Student: One asparagine on a helix of this target touches two different loops of the starting nanobody. The target is a BC1872 family protein from Paenibacillus, possibly just one domain of it.

Target sequence: MNRDEVIAKWNSMSPREWDAWVGETVLNMKPGYNKNLNRHGWTTGERRWSSSIPGFTKDISAAWEVLKKFKTYQITYSESGFSHSGMEYRVIVGRNQDVAYSDIETEAICLAALIAVLTQGEGITE

Starting nanobody: QVQLVESGGGLVQVGGSLRLSCVVSGSIFSNRAVGWYRQAPGKRREMVADIAPSGNTYYAGSVKGRFTISRDNAKKTSYLQMNNVKPEDTGVYYCRLYSTRSYWGQGTQVTVSS

In silico complex, binder last:
Amino acid sequence: MNRDEVIAKWNSMSPREWDAWVGETVLNMKPGYNKNLNRHGWTTGERRWSSSIPGFTKDISAAWEVLKKFKTYQITYSESGFSHSGMEYRVIVGRNQDVAYSDIETEAICLAALIAVLTQGEGITE
Amino acid sequence: QVQLVESGGGLVQVGGSLRLSCVVSGSIFSNRAVGWYRQAPGKRREMVADIAPSGNTYYAGSVKGRFTISRDNAKKTSYLQMNNVKPEDTGVYYCRLYSTRSYWGQGTQVTVSS
């Protein structure tokens, strides 16, 4: 996907859908059925299971786990908003300097991470 | 240019029902999710329910089975039907339009009395 496609998909989703998308895409969490508990839930690549997805876009502690997947990151706040977007938070992640804006910090973190992962290996950005 | 206006708040007795409305000005309503949040005195604002453009819904555990969120795209309106209300449902209820930029209403007060 290119950056504009990631943003368009984000704008069509609810926060629950954002959290699932982040968990699957950035943290390699997968939907799974736990036979021992007779419940649907989520697994990580480390064979851990949980009955719920973390609130990556709502809880700063959960969003921090997303951000820590990148070796470099920058969070910038501007009370008056960034001039192009008018949004108060800018998050930049990774070596490719993938950027997202939001008026909510946790959402900017998650969107920047999704852009970084989903645009990786794409040959054309326009 | 996008404005959200909540209505339908007020006083309701424990076990009673109340329906909140959120009217959204602007064409972006039909392709955005809508959420309802509430804030009790001394507490942080919390999500109550949301509804995707597809009609898929999600509820906080504290209201599941008692509240129903819906949307009418023709009227650019989301509804929150509150049934079997409890004292802990007291607070200011806000609607939110989800996007990279959040849009919020100004809120409507719900007070549950015994």

What surrounds that asparagine?

Tutor: It is the target's Asn11, in a helical patch with Pro15, Arg16, Trp18 and Glu107, near loops carrying Met87 and Asp103. Numbering is sequential along each chain, with no antibody scheme. All structures and binding changes here are computed, not measured, and come from a prediction model's score for each variant's interface.

Student: The first round swaps the binder's Thr100 to Gln, in CDR3. How does it fare?

Tutor: It is far superior by the score and becomes the baseline. Threonine makes a backbone hydrogen bond to the target's Asn11. Glutamine keeps it, adds another to the target's Ser102, lies against Met87 and Leu111, and bonds to the backbone of Tyr101. Its longer arm and amide tip probably reach partners that threonine cannot.

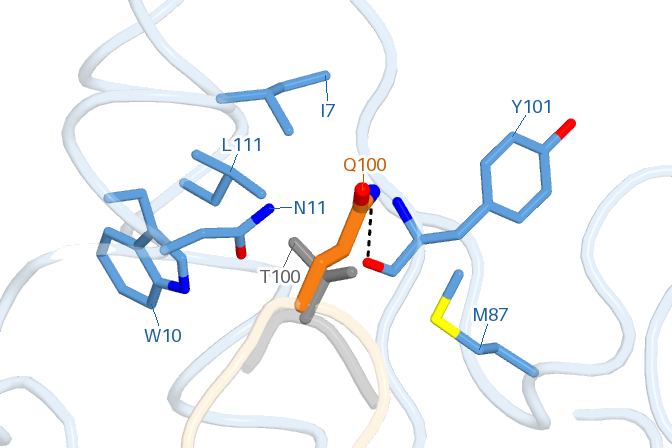
Thr100 to Gln, with the old side chain gray, the new one orange, and target residues including Asn11, Met87, Tyr101 and Leu111 blue. Here and below, any dashes link polar atoms that lie close in one sampled model; a bond that most other predictions lack is treated as absent in the text.

Student: What about its neighbor, Arg101 to Trp?

Tutor: That is computed to be strongly unfavorable. Arginine bonds to the backbone of the target's Gly86, rests on Met87 and forms a salt bridge with Asp103. Tryptophan trades these for contact with the target's Glu88, Tyr101 and Ser102. The bulky ring may not fit beside Met87.

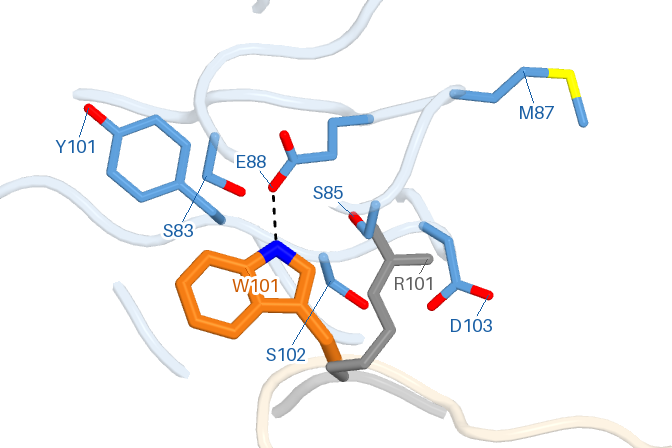
Arg101 to Trp, with the target's Met87, Glu88, Tyr101, Ser102 and Asp103.

Student: And Ser99 to Phe with Arg101 to Gly, both in CDR3?

Tutor: The pair is far inferior by the score, and the model cannot place the binder reliably. A large ring replaces the serine touching the target's Asn11, while the side chain reaching Gly86, Met87 and Asp103 disappears. Either change could be responsible.

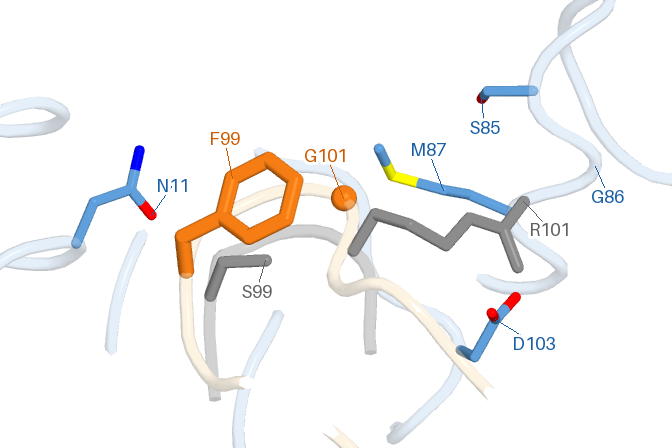
Ser99 to Phe and Arg101 to Gly, with the target's Asn11, Gly86, Met87 and Asp103.

Student: Suppose we swap Arg32 to Leu in CDR1 and Tyr58 to Phe in CDR2.

Tutor: This is computed to be very unfavorable, with no trustworthy binding arrangement. In the baseline, Arg32 lies against the target's Asn11 and bonds to its backbone, while Tyr58 leans on Arg16. Both swaps remove polar groups, but this round cannot separate their effects.

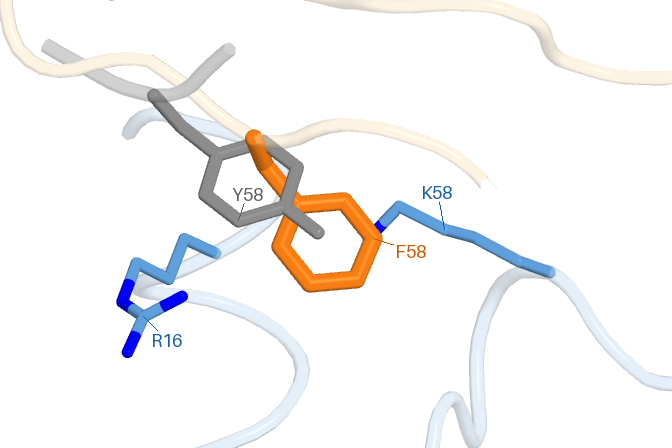
Tyr58 to Phe, with the target's Arg16 and Lys58.

Student: Then what does Arg32 to Leu do alone?

Tutor: It too is far inferior by the score, and the complex remains uncertain. So leucine is enough to cause such a drop. Its branched, oily side chain cannot replace arginine's bond to the target's Asn11 and may suit those polar surroundings poorly.

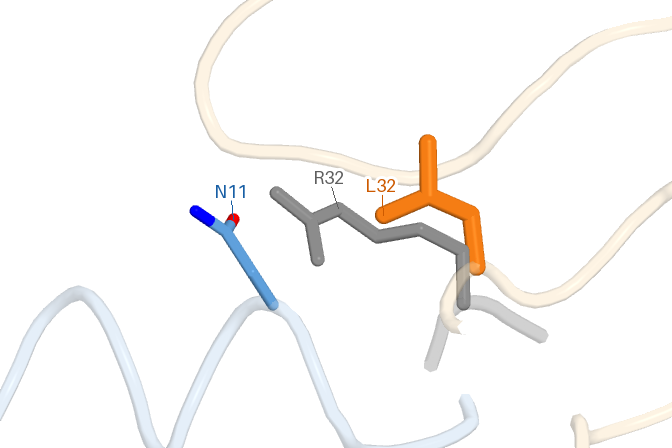
Arg32 to Leu, with the target's Asn11.

Student: How about Tyr58 to Arg?

Tutor: The swap is computed to be highly unfavorable. The position leaves the target's Arg16 for Pro15 and Lys58, gaining a salt bridge to Asp19 and a hydrogen bond to Thr57. Meanwhile, the binder's Arg32 loses its bond to Asn11, and its Ser102 loses those to Asp103. The new attractions apparently come at the cost of shifting the binder.

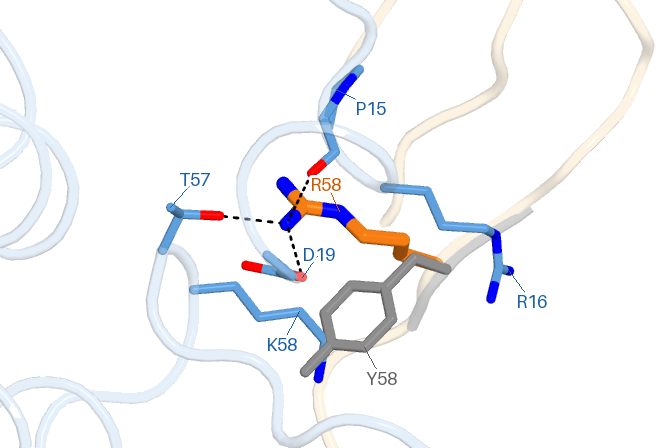
Tyr58 to Arg, with the old binder laid onto the new pose, near the target's Pro15, Arg16, Asp19, Thr57 and Lys58.

Student: Back in CDR3, what of Ser99 to His?

Tutor: By the score, it is much inferior. Both residues touch the target's Asn11, so the contacts do not explain the drop. There may simply be too little room for a ring.

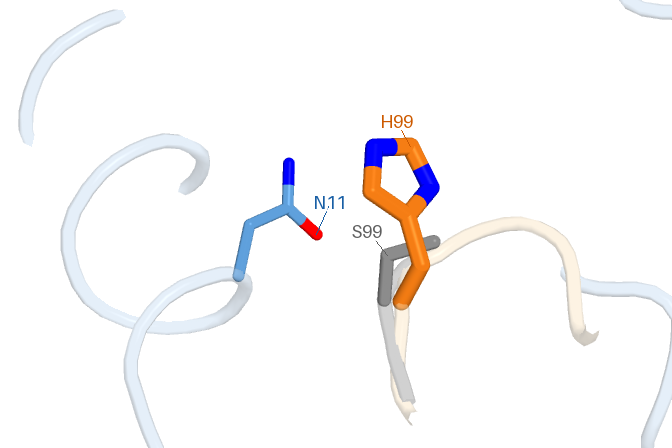
Ser99 to His, with the target's Asn11.

Student: And Ala33 to Phe, in CDR1?

Tutor: That is also computed to be sharply unfavorable, and no dependable complex emerges. Alanine's methyl group sits against the target's Ser14, where a phenyl ring could hold the two surfaces apart.

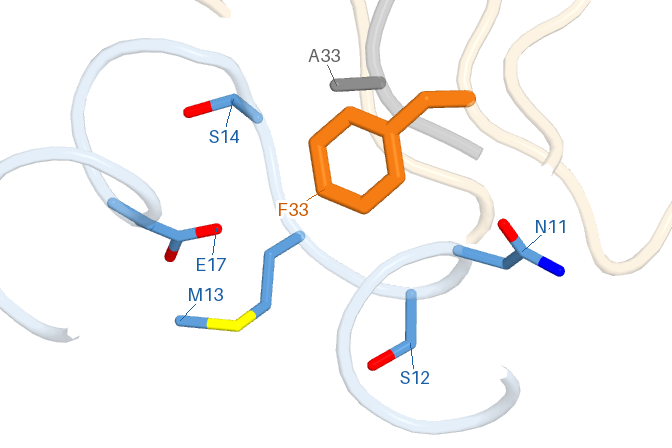
Ala33 to Phe, with the target's Asn11, Ser12, Met13, Ser14 and Glu17.

Student: What happens with Arg32 to Lys and Ser99 to Gly together?

Tutor: They are superior by the score, and both enter the baseline. Lysine only grazes the target's Asn11, giving up arginine's hydrogen bond. Glycine brushes Trp10, Asn11, Trp18 and Glu107, where serine pressed on Asn11. The binder's Ser102 also loses a bond to Asp103, so the contacts do not explain the gain. Relief of crowding is possible, but neither swap can be credited alone. Since lysine is tolerated, leucine's problem at 32 may have been lost charge or its shape, more than the lost bond.

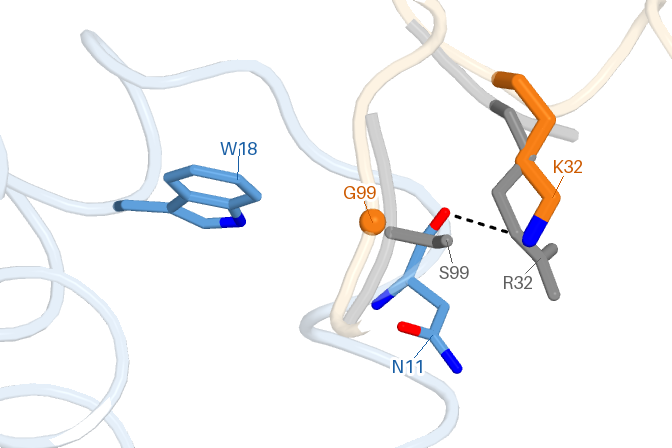
Arg32 to Lys and Ser99 to Gly, with the target's Asn11 and Trp18.

Student: Next is Pro53 to Ala, in CDR2.

Tutor: It is computed to be favorable and joins the baseline. Proline hardly meets the target's Ser12, whereas alanine settles against it with a backbone-to-backbone hydrogen bond. Unlike proline, alanine has a backbone NH to donate, which may explain this. The binder's Ala33 also moves from Ser14 to Met13 and bonds to Asn11's backbone, while its Asp50 takes up contact with Ser14.

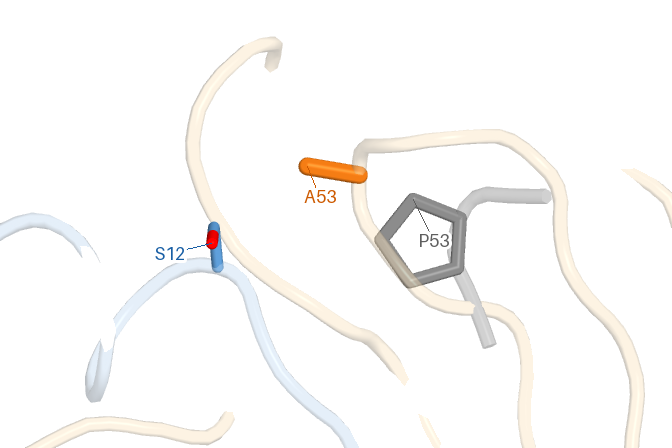
Pro53 to Ala, with the target's Ser12.

Student: What does Tyr58 to Phe do by itself?

Tutor: It is about level by the score, so the baseline keeps tyrosine. Both rings lie across the target's Ser14, Arg16 and Glu17. Phenylalanine lacks the hydroxyl that bonds to Glu17, suggesting that the ring matters more than that bond.

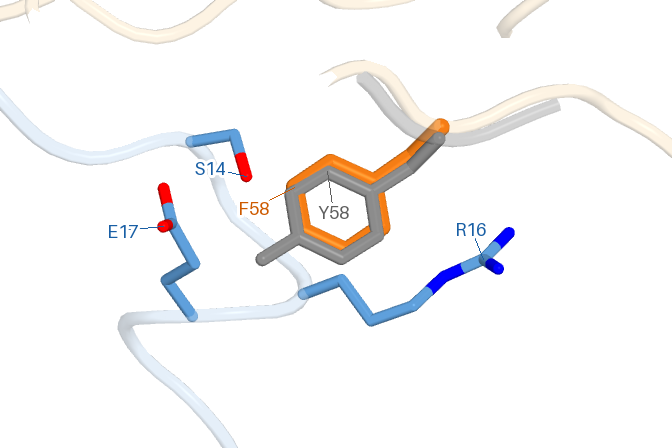
Tyr58 to Phe, with the target's Ser14, Arg16 and Glu17.

Student: And Arg101 to Gly with Ser102 to Gly, in the binder's CDR3?

Tutor: Together they are computed to be strongly unfavorable. The glycines scarcely reach the target's Met87 and Asp103, and the hydrogen bonds to Gly86 and Asp103 vanish. The binder's Gln100 also loses its bond to the target's Ser102. Three of four consecutive residues are now glycine, which may leave the loop too floppy.

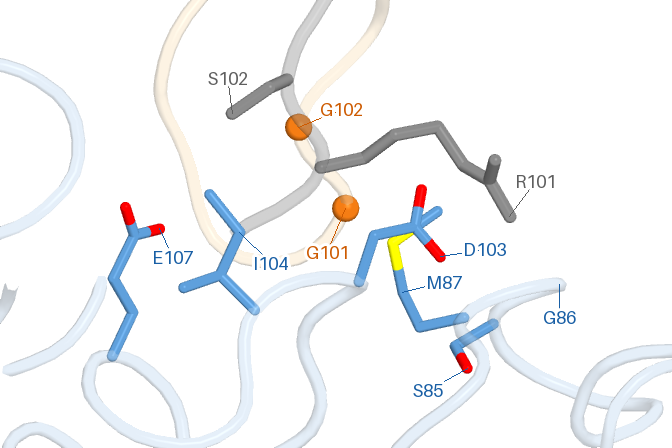
Arg101 to Gly and Ser102 to Gly, with the target's Gly86, Met87 and Asp103.

Student: What if we take Ala53 to Pro and Gln100 to Thr?

Tutor: That double reversal is far inferior by the score. Proline loses the backbone bond to the target's Ser12, and the binder's Ala33 slips back to Ser14, losing its bond to Asn11. Threonine retains Ile7, Leu111 and Asn11 but gives up the target's Met87 and Ser102. This agrees with the two earlier gains, though it cannot divide the loss between them.

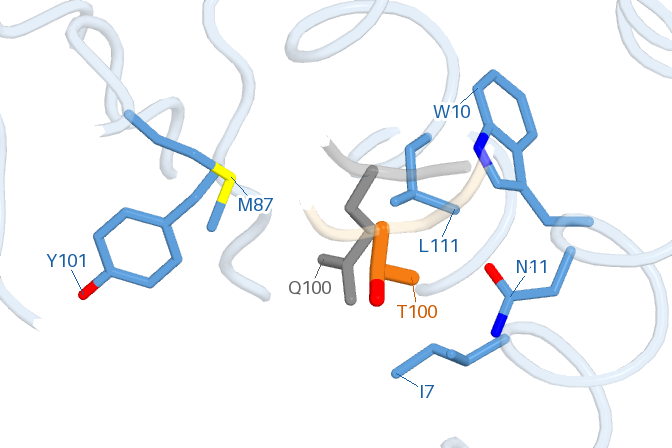
Gln100 to Thr, with the target's Ile7, Asn11, Met87, Tyr101 and Leu111.

Student: How does Ile28 to Thr, in CDR1, do alongside Tyr58 to Phe?

Tutor: The combination is computed to be favorable, and both swaps carry forward. Neither residue at 28 touches the target consistently, and Phe58 again covers Ser14, Arg16 and Glu17 without the hydroxyl bond. As Phe58 alone was neutral, the gain seems to need Thr28, alone or in combination. The contacts do not show why.

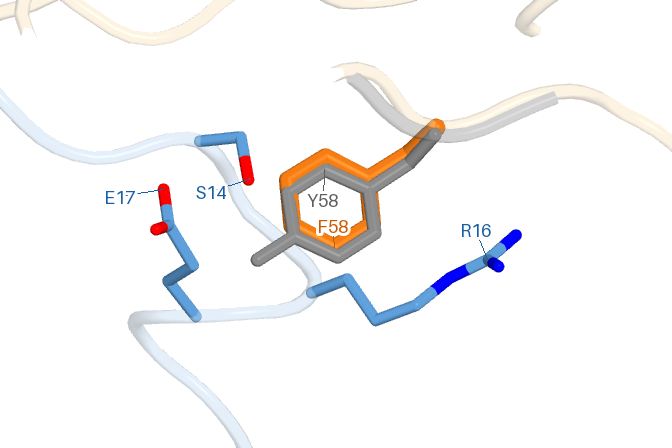
Tyr58 to Phe, with the target's Ser14, Arg16 and Glu17.

Student: What about Arg101 to His?

Tutor: That is computed to be roughly neutral, and arginine stays. In this baseline, arginine just rests on the target's Met87. Histidine does likewise and adds a hydrogen bond to Asp103. Unlike tryptophan, this smaller ring preserves the Met87 contact, which may be what counts.

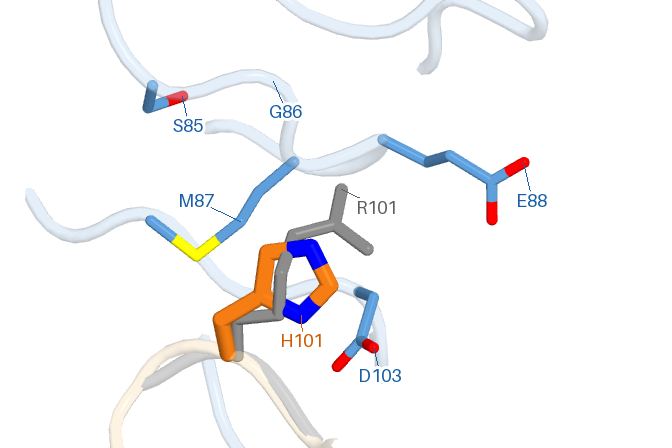
Arg101 to His, with the target's Gly86, Met87 and Asp103.

Student: And Tyr98 to Arg, also in CDR3?

Tutor: It is inferior by the score, by a wide margin, and the binder's placement becomes uncertain. Tyrosine nestles against the target's Pro15 and Trp18. Those two rings probably suit an aromatic partner better than a flexible, charged one.

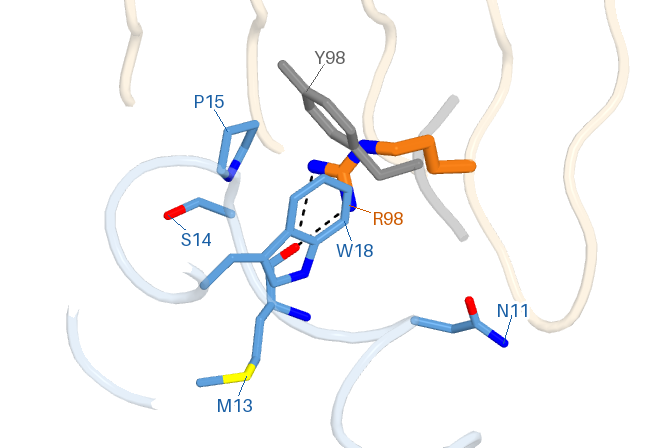
Tyr98 to Arg, with the target's Pro15 and Trp18.

Student: In CDR2, how do Phe58 to Met and Tyr59 to His fare?

Tutor: They are computed to be unfavorable. Methionine keeps the target's Arg16 but loses Ser14 and Glu17, and histidine lacks Tyr59's backbone bond to Arg16. The binder's Arg101 gains a salt bridge to Asp103 as its Ser102 loses a bond there. Reduced CDR2 contact is a plausible cause, though neither swap is isolated.

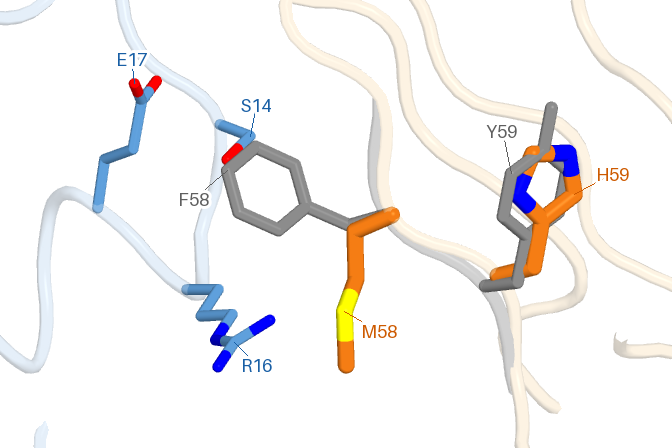
Phe58 to Met and Tyr59 to His, with the target's Ser14, Arg16 and Glu17.

Student: And Ser54 to Val, in CDR2, with Tyr98 to Arg?

Tutor: The score rates this far inferior, with no reliable complex. Ser54 only skims the target's Glu17, while Tyr98 supplies the ring against Pro15 and Trp18. Arg98 alone caused a similar drop, so we learn little about valine.

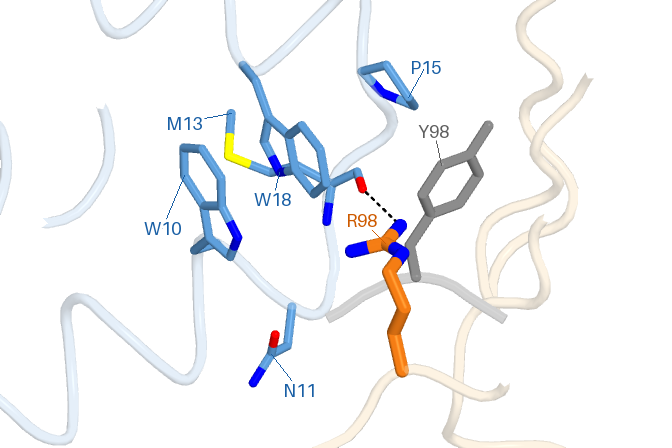
Tyr98 to Arg, with the target's Trp10, Pro15 and Trp18.

Student: Which design is best overall?

Tutor: The baseline carrying Thr28, Lys32, Ala53, Phe58, Gly99 and Gln100. It is far superior to the start by the score, and its interface is predicted with confidence.

Final nanobody: QVQLVESGGGLVQVGGSLRLSCVVSGSTFSNKAVGWYRQAPGKRREMVADIAASGNTFYAGSVKGRFTISRDNAKKTSYLQMNNVKPEDTGVYYCRLYGQRSYWGQGTQVTVSS

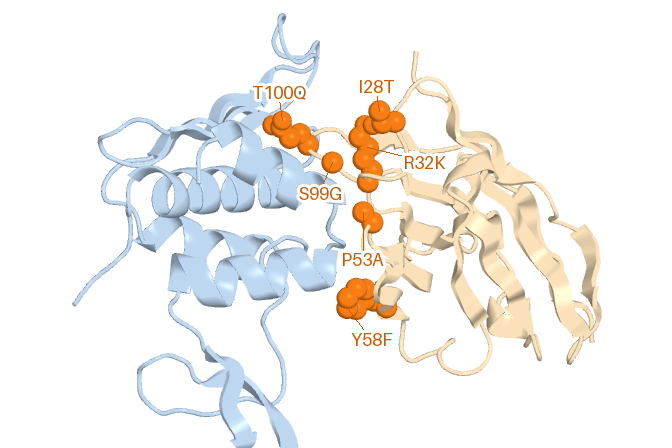
The whole final complex, with the target pale blue, the binder pale orange, and side chains that differ from the start as orange spheres.

Student: So what does this target want from a binder?

Tutor: The predictions favor a close backbone fit along the target's Trp10, Asn11 and Ser12, supplied by the binder's Gly99, Ala33 and Ala53. They favor glutamine at 100, reaching Ile7, Met87 and Leu111, and aromatic rings at 98, against Pro15 and Trp18, and at 58, across Ser14, Arg16 and Glu17. Arginine or histidine suits 101, beside Met87, and a positive side chain seems to suit 32. The binder's Arg96 pairs with Glu107, although that was never varied, and its Ser102 bonds to Asp103.

The predictions argue against rings at 33 or 99, leucine at 32, proline at 53, arginine at 58 or 98, tryptophan at 101, and glycines at both 101 and 102.